Biochemist: The target is a CRM domain-containing protein, with this sequence: MLSREKKSLRQIAHHLDSVILVGDQGVTSGVELETERALKDHELIKVKISISDREARDLAAHALAATCHAEIVQRIGRVFVFYRENPKANPKLSNVKRFA

The starting antibody Fv, numbered sequentially along each chain, is: VH: DVQLQESGPSLVKPSQTLSLTCSVTGDSVSNNYWSWIRKFPGNRLEYMGYVRSSGYIYYNPSLKSRISITRDTSKNQYYLDLNSVTTEDTATYYCANGIGEYWGQGTLVTVSA VL: DIVLTQSPATLSVTPGNSVSLSCRASQSVGFNLHWYQQKSHESPRLLIKAMILRVSGIPSRFSGSGSGTDFTLSINSVETEDFGMYFCQQDTPKSSTFGGGTKLEIK

In silico complex, binder last:
């Protein structure tokens, strides 16, 4: 993904609330399922990871993104912005389409 | 739990089309993504392709114009068609979900004159 | 295409000893690297996904580590049930490939 494309996605994401919470249990099957559904519907989401160790938090974020085939386009503290294009996404639910 | 089951012929003649069906229970073929993988004699695995929930399809470039993967959500099945087979296509064919958390039992397909 | 090279091709080990299996990618796959076990006459079984995530039900003696091109599956204190073939797989958003496999056998 080009830096220009990431910048556009980050501008949209600035207005979004976190919809996925990864707690102390890490990347569970439940978190994966919720993240998959959120990406399918919204394409661009915020994931908050409450793991206190920064290296463990980064590993969890990248592993979750890999299992969902999503790209991490931004990190702000404990919040990670995930993106995965869905050509069939409902335009009323897609954060990329409804805020573009 | 998700279960996958391959079905189709065990013997196909050269130049014909190999057609296999994967029947899925415990999840919808409209969710996640669904794969075809094959294992050659000598234990080499080849990823053939997948169809995603969005409808996006990946095909292994080595199979490019010969392969087709489709799905039927009403039957909860997805399909492999491999055209113009040769004896080199003899393999055990597997269907699998997503990253391969669930696999079918595999079906041996022999391509022989 | 992304080529995955697994080494060694065969690894002989006495039960109770620990082993490491290598998978090297021809270009970076990030965290999109998965490990499978396949025993004779069985379907592959996913062990580790996304480089580090052990699948539910997989014993804790299995662990994964690596960097974008260099990956390791570690088996601490190999048990007799662990013998069989091991495969790595990458599944970046644009492609998926398998390594050639490592056979883990009893010494």
């Amino acid at each position: 993904m080009l830096s220009r494309e990431k910048k556009s996605l980050r501008q949209i994401a600035h207005h979004l609330d976190s919809v996925i919470l990864v707690g102390d249990q890490g990347v569970t099957s439940g978190v994966e399922l919720e993240t998959e559904r959120a990406l399918k519907d919204h394409e661009l989401i915020k994931v908050k990871i409450s793991i206190s160790d920064r290296e463990a938090r980064d590993l969890a974020a990248h592993a979750l993104a890999a299992t969902c085939h999503a790209e991490i386009v931004q990190r702000i503290g404990r919040v990670f912005v995930f993106y995965r294009e869905n050509p069939k996404a409902n335009p009323k639910l897609s954060n990329v389409k409804r805020f573009a | 739990d998700v279960q996958l089951q391959e079905s189709g012929p065990s013997l196909v003649k050269p130049s014909q089309t190999l057609s296999l069906t994967c029947s899925v229970t415990g999840d919808s073929v409209s969710n996640n993504y669904w794969s075809w993988i094959r294992k050659f004699p000598g234990n080499r695995l080849e990823y053939m392709g997948y169809v995603r929930s969005s409808g996006y399809i990946y095909y292994n470039p080595s199979l490019k114009s010969r392969i087709s993967i489709t799905r039927d959500t009403s039957k909860n099945q997805y399909y492999l068609d491999l055209n113009s087979v040769t004896t080199e296509d003899t393999a055990t064919y597997y269907c699998a979900n997503g990253i391969g958390e669930y696999w079918g039992q595999g079906t041996l397909v022999t391509v022989s004159a | 295409d992304i080529v995955l090279t697994q080494s060694p091709a065969t690894l002989s080990v006495t039960p109770g000893n620990s082993v490491s299996l290598s998978c090297r990618a021809s270009q970076s796959v990030g965290f999109n690297l998965h490990w499978y076990q396949q025993k004779s006459h069985e379907s592959p079984r996913l062990l580790i996904k996304a480089m580090i995530l052990r699948v539910s039900g997989i014993p804790s003696r299995f662990s994964g580590s690596g960097s974008g091109t260099d990956f390791t599956l570690s088996i601490n204190s190999v048990e007799t049930e662990d013998f069989g073939m091991y495969f790595c797989q990458q599944d970046t958003p644009k492609s998926s490939t398998f390594g050639g496999g490592t056979k883990l056998e009893i010494k």

Structural biologist: All structures and effects discussed here come from computation, not experiment.

Biochemist: What does heavy-chain p.Ser30Val/p.Arg52Ile do in the first round?

Structural biologist: It is predicted to weaken binding greatly, so the starting design remains the current lead. Ser30 in CDR-H1 has no stable target contact, and Arg52 in CDR-H2 only grazes target His69. The variant cannot be placed reliably on the target, so contacts leave the loss unexplained.

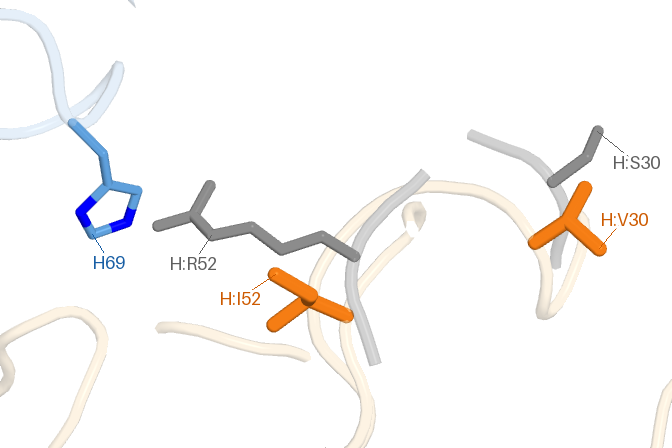
Heavy-chain p.Ser30Val/p.Arg52Ile is shown with target His69, with old side chains in gray, new ones in orange and the target in blue. Dashes in these pictures mark polar contacts in a single prediction; some don't hold up in repeat predictions, and the text doesn't count them.

Biochemist: And light-chain p.Lys49Asn/p.Asp91Thr?

Structural biologist: The modelled interaction gets much weaker, and the pair is dropped. Framework Lys49 forms a salt bridge with target Glu32 and rests against target Thr67, while Asp91 in CDR-L3 hydrogen-bonds to target His69. Disturbing these polar contacts may be costly, but the variant has no dependable bound structure, and neither substitution can be blamed alone.

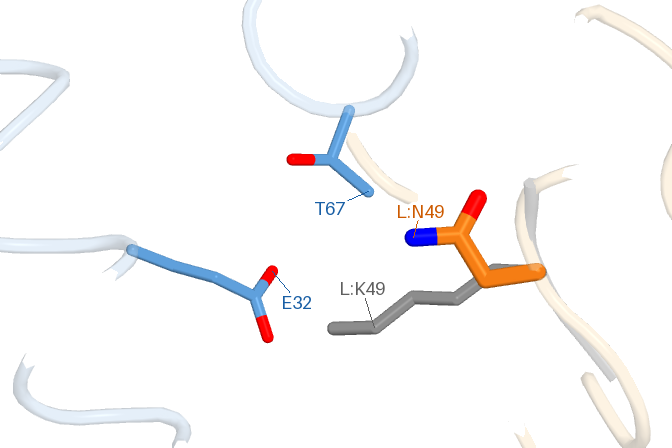
Light-chain p.Lys49Asn is overlaid on the earlier design's pose beside target Glu32 and Thr67.

Biochemist: What about heavy-chain p.Ser53Gly with light-chain p.Leu53Ile?

Structural biologist: Predicted binding is essentially unchanged, so neither is kept. Glycine gives up a faint CDR-H2 contact with target Lys88. In CDR-L2, isoleucine lies against target Val27 and Ala63 just as the similarly sized leucine does.

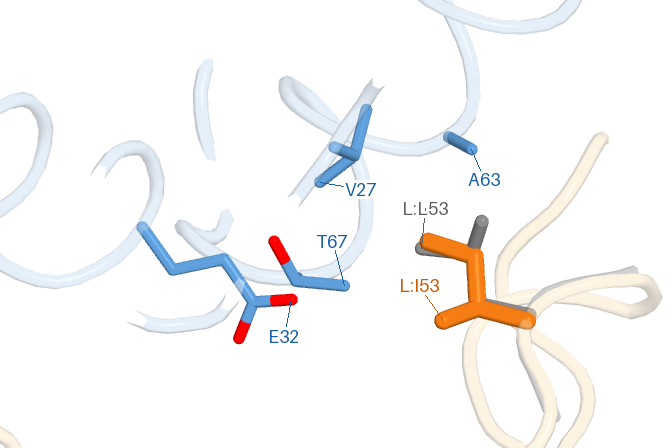
Light-chain p.Leu53Ile appears with target Val27, Glu32, Ala63 and Thr67.

Biochemist: How does light-chain p.Ile52Tyr/p.Thr92Leu fare?

Structural biologist: It is predicted to strengthen binding and becomes the current lead. Tyr52 in CDR-L2 keeps isoleucine's packing against target Leu59 and Ala63 and adds hydrogen bonds to the backbone of target Leu59 and Ala60. Position 92 in CDR-L3 makes no lasting contact either way.

Elsewhere, heavy-chain Arg52 gains a salt bridge with target Glu36 and contact with target Arg84. Light-chain Asn32 bonds to the backbone of target Ala66, while light-chain Phe31 leaves target Ala63. Tyrosine's ring and hydroxyl plausibly suit this helix, but the gain belongs to the pair.

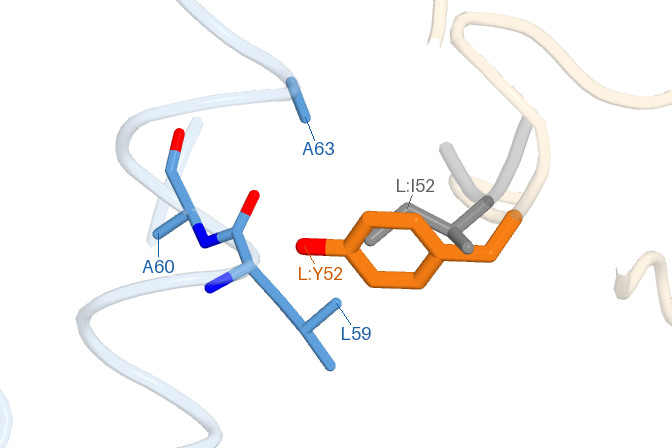
Light-chain p.Ile52Tyr is drawn with target Leu59, Ala60 and Ala63.

Biochemist: What happens with heavy-chain p.Asn32Asp?

Structural biologist: This substitution is predicted to diminish binding and is discarded. Asn32 in CDR-H1 brushes target Leu33 and Glu36, whereas aspartate holds no contact, perhaps because Glu36 repels it. Packing also disappears between heavy-chain Arg52 and target Arg84, and between light-chain Pro93 and target His69.

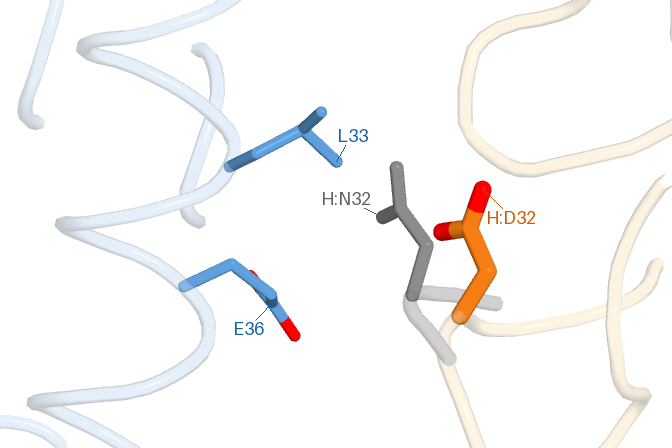
Heavy-chain p.Asn32Asp is shown near target Leu33 and Glu36.

Biochemist: And light-chain p.Lys49Tyr?

Structural biologist: The modelled interaction stays about level, so lysine remains. Tyrosine trades the salt bridge to target Glu32 and contact with target Thr67 for hydrogen bonding and packing with Glu32. Heavy-chain Glu101 no longer sits near that like charge, and heavy-chain Asn32 settles against target Glu36. These changes may offset one another, suggesting the salt bridge is replaceable.

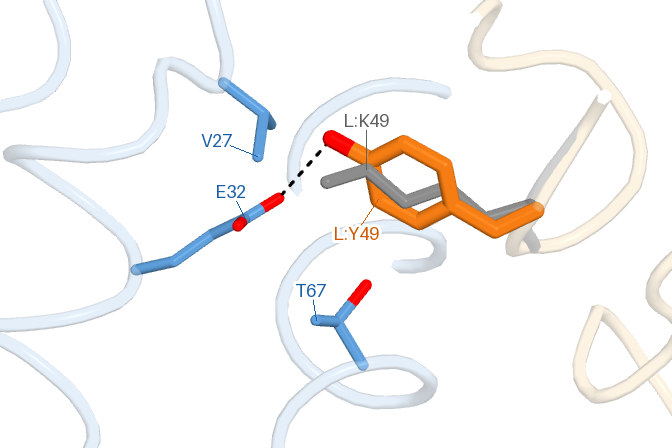
Light-chain p.Lys49Tyr appears beside target Val27, Glu32 and Thr67.

Biochemist: What comes of heavy-chain p.Arg52Tyr/p.Ser53Glu?

Structural biologist: Binding is predicted to weaken, and the current lead stands. Tyr52 hydrogen-bonds to target Arg84 and removes a pairing of positive charges there, but loses arginine's salt bridge to target Glu36 and its contacts with target His69. Ser53 only skims target Glu36 and Lys40; glutamate leans on Lys40 but brings negative charge near Glu36.

Light-chain Tyr52 also loses its bond to target Leu59, and light-chain Pro93 its contact with His69. Either substitution could be responsible.

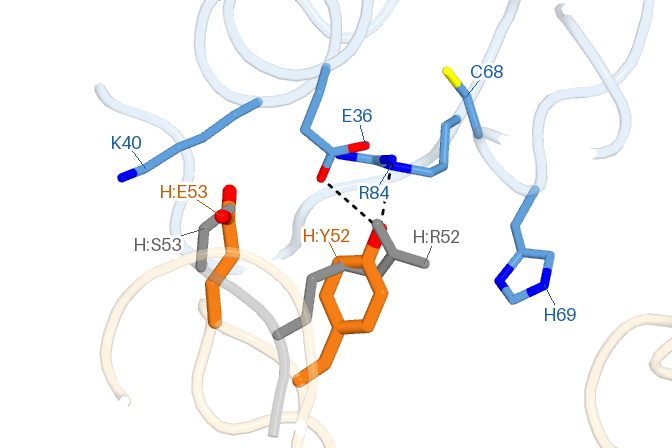
Heavy-chain p.Arg52Tyr/p.Ser53Glu is drawn with target Glu36, Lys40, His69 and Arg84.

Biochemist: What does heavy-chain p.Tyr33Arg do?

Structural biologist: It is predicted to boost binding and is carried forward. Tyrosine in CDR-H1 rests against target His69, while arginine only grazes target Thr67 and His69, so direct contacts hardly explain the gain. A new hydrogen bond from heavy-chain Ser53 to target Glu36 may contribute.

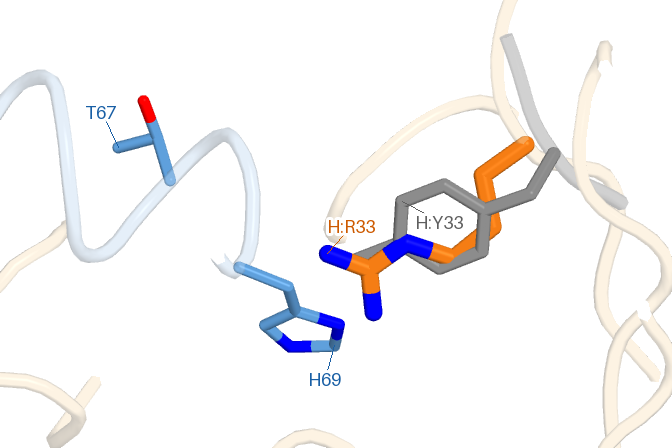
Heavy-chain p.Tyr33Arg is shown with target Thr67 and His69.

Biochemist: How about light-chain p.Leu92Tyr?

Structural biologist: The modelled interaction gets far weaker, so leucine stays. In the current lead it lightly touches target His69, whereas tyrosine finds no stable partner. Heavy-chain Tyr50 loses His69, and heavy-chain Arg52 loses its salt bridge to target Glu36 and packing against target Arg84. Heavy-chain Asn31 gains a hydrogen bond to target Lys40, but heavy-chain Arg71 approaches the like-charged target Lys88. The larger ring may shift how the antibody sits.

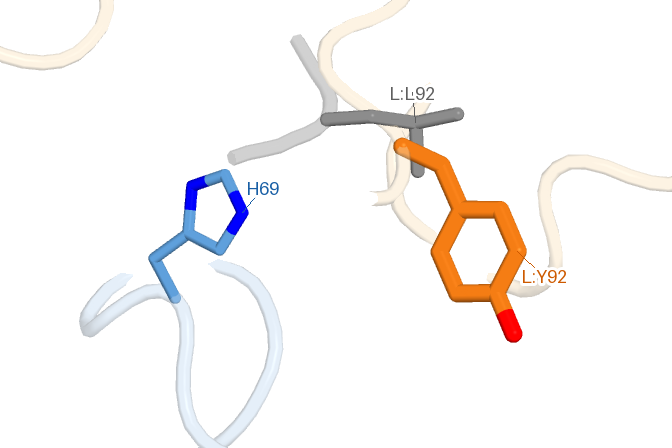
Light-chain p.Leu92Tyr appears with target His69.

Biochemist: And the round with heavy-chain p.Ser30Thr?

Structural biologist: It makes no appreciable difference to predicted binding and is not retained. Both small hydroxyl side chains just reach target Lys40, so the extra methyl group apparently adds little.

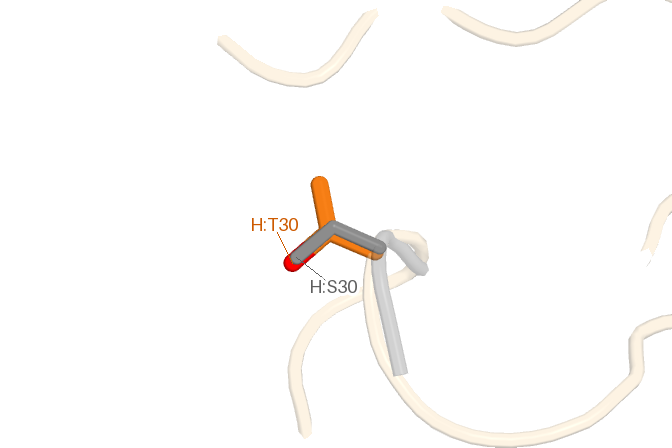
Heavy-chain p.Ser30Thr is shown with no target residue close enough to draw.

Biochemist: What follows from heavy-chain p.Asn32Thr/p.Ile99Val?

Structural biologist: The modelled interaction gets stronger, making this the current lead. Thr32 keeps the marginal contacts with target Leu33 and Glu36, and Val99 in CDR-H3 meets target Thr67 as isoleucine does. Heavy-chain Arg33 gains a hydrogen bond to target His69. The compact replacements may help it settle, though their contributions cannot be separated.

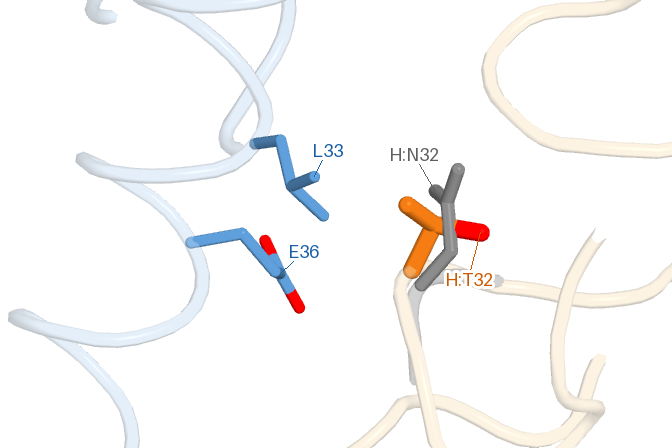
Heavy-chain p.Asn32Thr is drawn beside target Leu33 and Glu36.

Biochemist: What about heavy-chain p.Trp34Tyr?

Structural biologist: This is predicted to strengthen binding, and it joins the current lead. Neither aromatic residue at this CDR-H1 position has a persistent target contact, and heavy-chain Arg52 even loses its salt bridge to target Glu36. The contacts do not explain the gain; an effect on loop shape is possible.

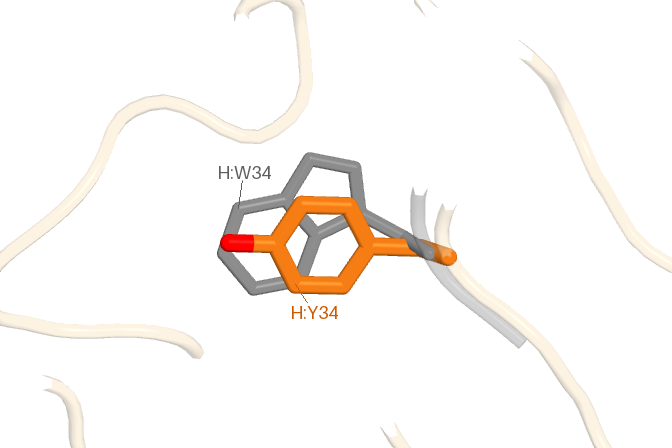
Heavy-chain p.Trp34Tyr appears with no target residue within drawing range.

Biochemist: And heavy-chain p.Asn31His?

Structural biologist: Predicted binding holds roughly steady, so asparagine stays. Either CDR-H1 residue merely skims target Leu33 and Glu36. Light-chain Asp91 gains packing against target His69, without evident benefit.

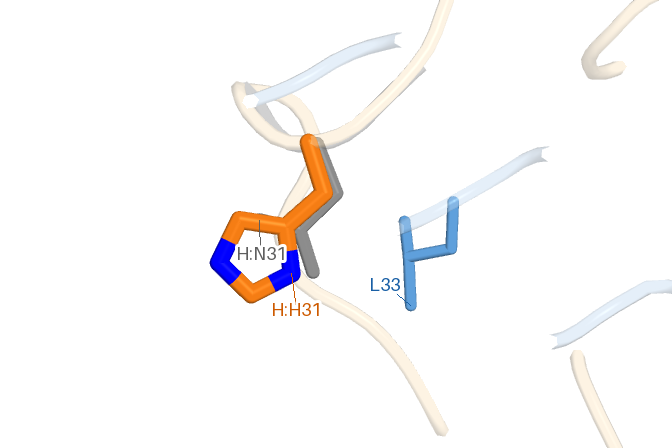
Heavy-chain p.Asn31His is shown beside target Leu33.

Biochemist: How does light-chain p.Leu53Trp turn out?

Structural biologist: It is predicted to diminish binding sharply and is set aside. Leucine rests on target Val27, while tryptophan also covers target Gly26, Leu59, Ala60 and Ala63. The heavy chain adds contacts with target Leu33, Glu36 and Thr67 too.

However, light-chain Phe31 loses its packing against target Leu59, light-chain Tyr52 its hydrogen bond there, and heavy-chain Arg33 its packing against target His69. The bulky indole may gain surface by displacing more valuable interactions.

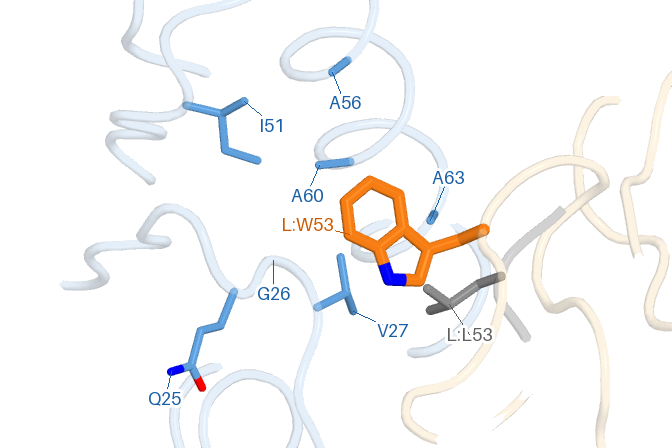
Light-chain p.Leu53Trp is drawn among target residues including Gly26, Val27, Ala60 and Ala63.

Biochemist: What does light-chain p.Leu92Ile/p.Pro93Gln do?

Structural biologist: Binding is predicted to weaken greatly, and neither substitution is kept. Ile92 grazes target His69 as leucine does, while Gln93 exchanges proline's packing for a backbone hydrogen bond to it. His69 also loses packing from heavy-chain Arg33 and Tyr50 and a hydrogen bond from light-chain Asp91. Proline's rigidity may organize this cluster, but the pair leaves that uncertain.

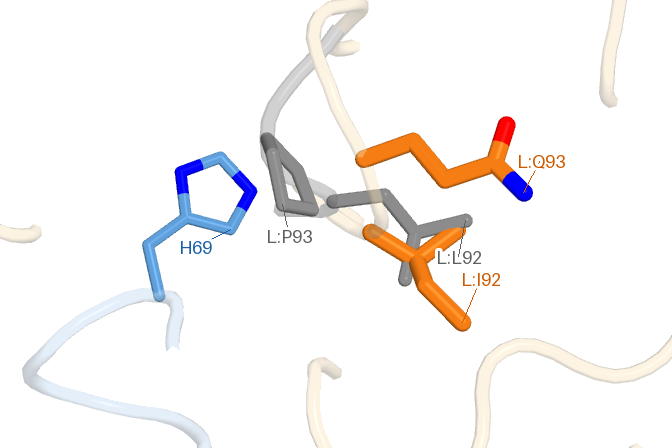
Light-chain p.Leu92Ile/p.Pro93Gln appears with target His69.

Biochemist: Which design comes out best overall?

Structural biologist: The one combining heavy-chain p.Asn32Thr/p.Tyr33Arg/p.Trp34Tyr/p.Ile99Val with light-chain p.Ile52Tyr/p.Thr92Leu. It has a confidently modelled interface and is predicted to bind far more strongly than the starting design. Its sequence is: VH: DVQLQESGPSLVKPSQTLSLTCSVTGDSVSNTRYSWIRKFPGNRLEYMGYVRSSGYIYYNPSLKSRISITRDTSKNQYYLDLNSVTTEDTATYYCANGVGEYWGQGTLVTVSA VL: DIVLTQSPATLSVTPGNSVSLSCRASQSVGFNLHWYQQKSHESPRLLIKAMYLRVSGIPSRFSGSGSGTDFTLSINSVETEDFGMYFCQQDLPKSSTFGGGTKLEIK

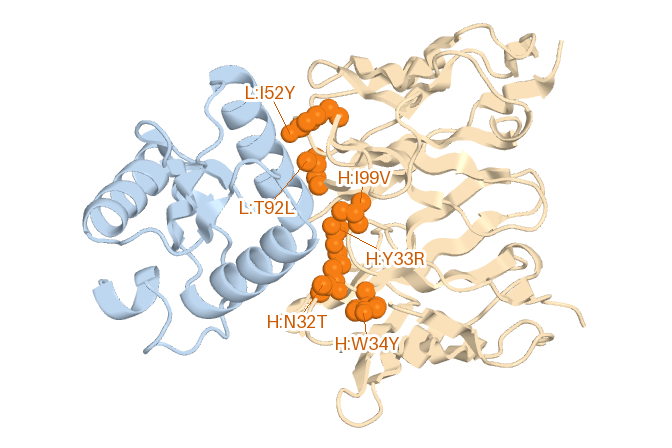
The whole final complex shows the target in pale blue and the antibody in pale orange, with substituted side chains as orange spheres.

Biochemist: So what does this target want from a binder?

Structural biologist: The predictions favor surrounding target His69 with hydrogen bonds from heavy-chain Arg33 and Arg52 and light-chain Asp91, plus the rings of heavy-chain Tyr50 and light-chain Pro93. Along the target helix from Leu59 to Thr67, they favor nonpolar packing from light-chain Phe31 and Ala50 and heavy-chain Val99, with light-chain Tyr52 and Asn32 bonding to its backbone.

Target Val27 suits a medium aliphatic residue at light-chain 53. Target Glu32 and Glu36 suit hydrogen-bond donors: lysine or tyrosine at light-chain 49 and serine at heavy-chain 53, respectively. The predictions disfavor acidic residues near Glu36, bulky aromatics at light-chain 53 or 92, and extra contacts gained at the expense of the cluster around His69.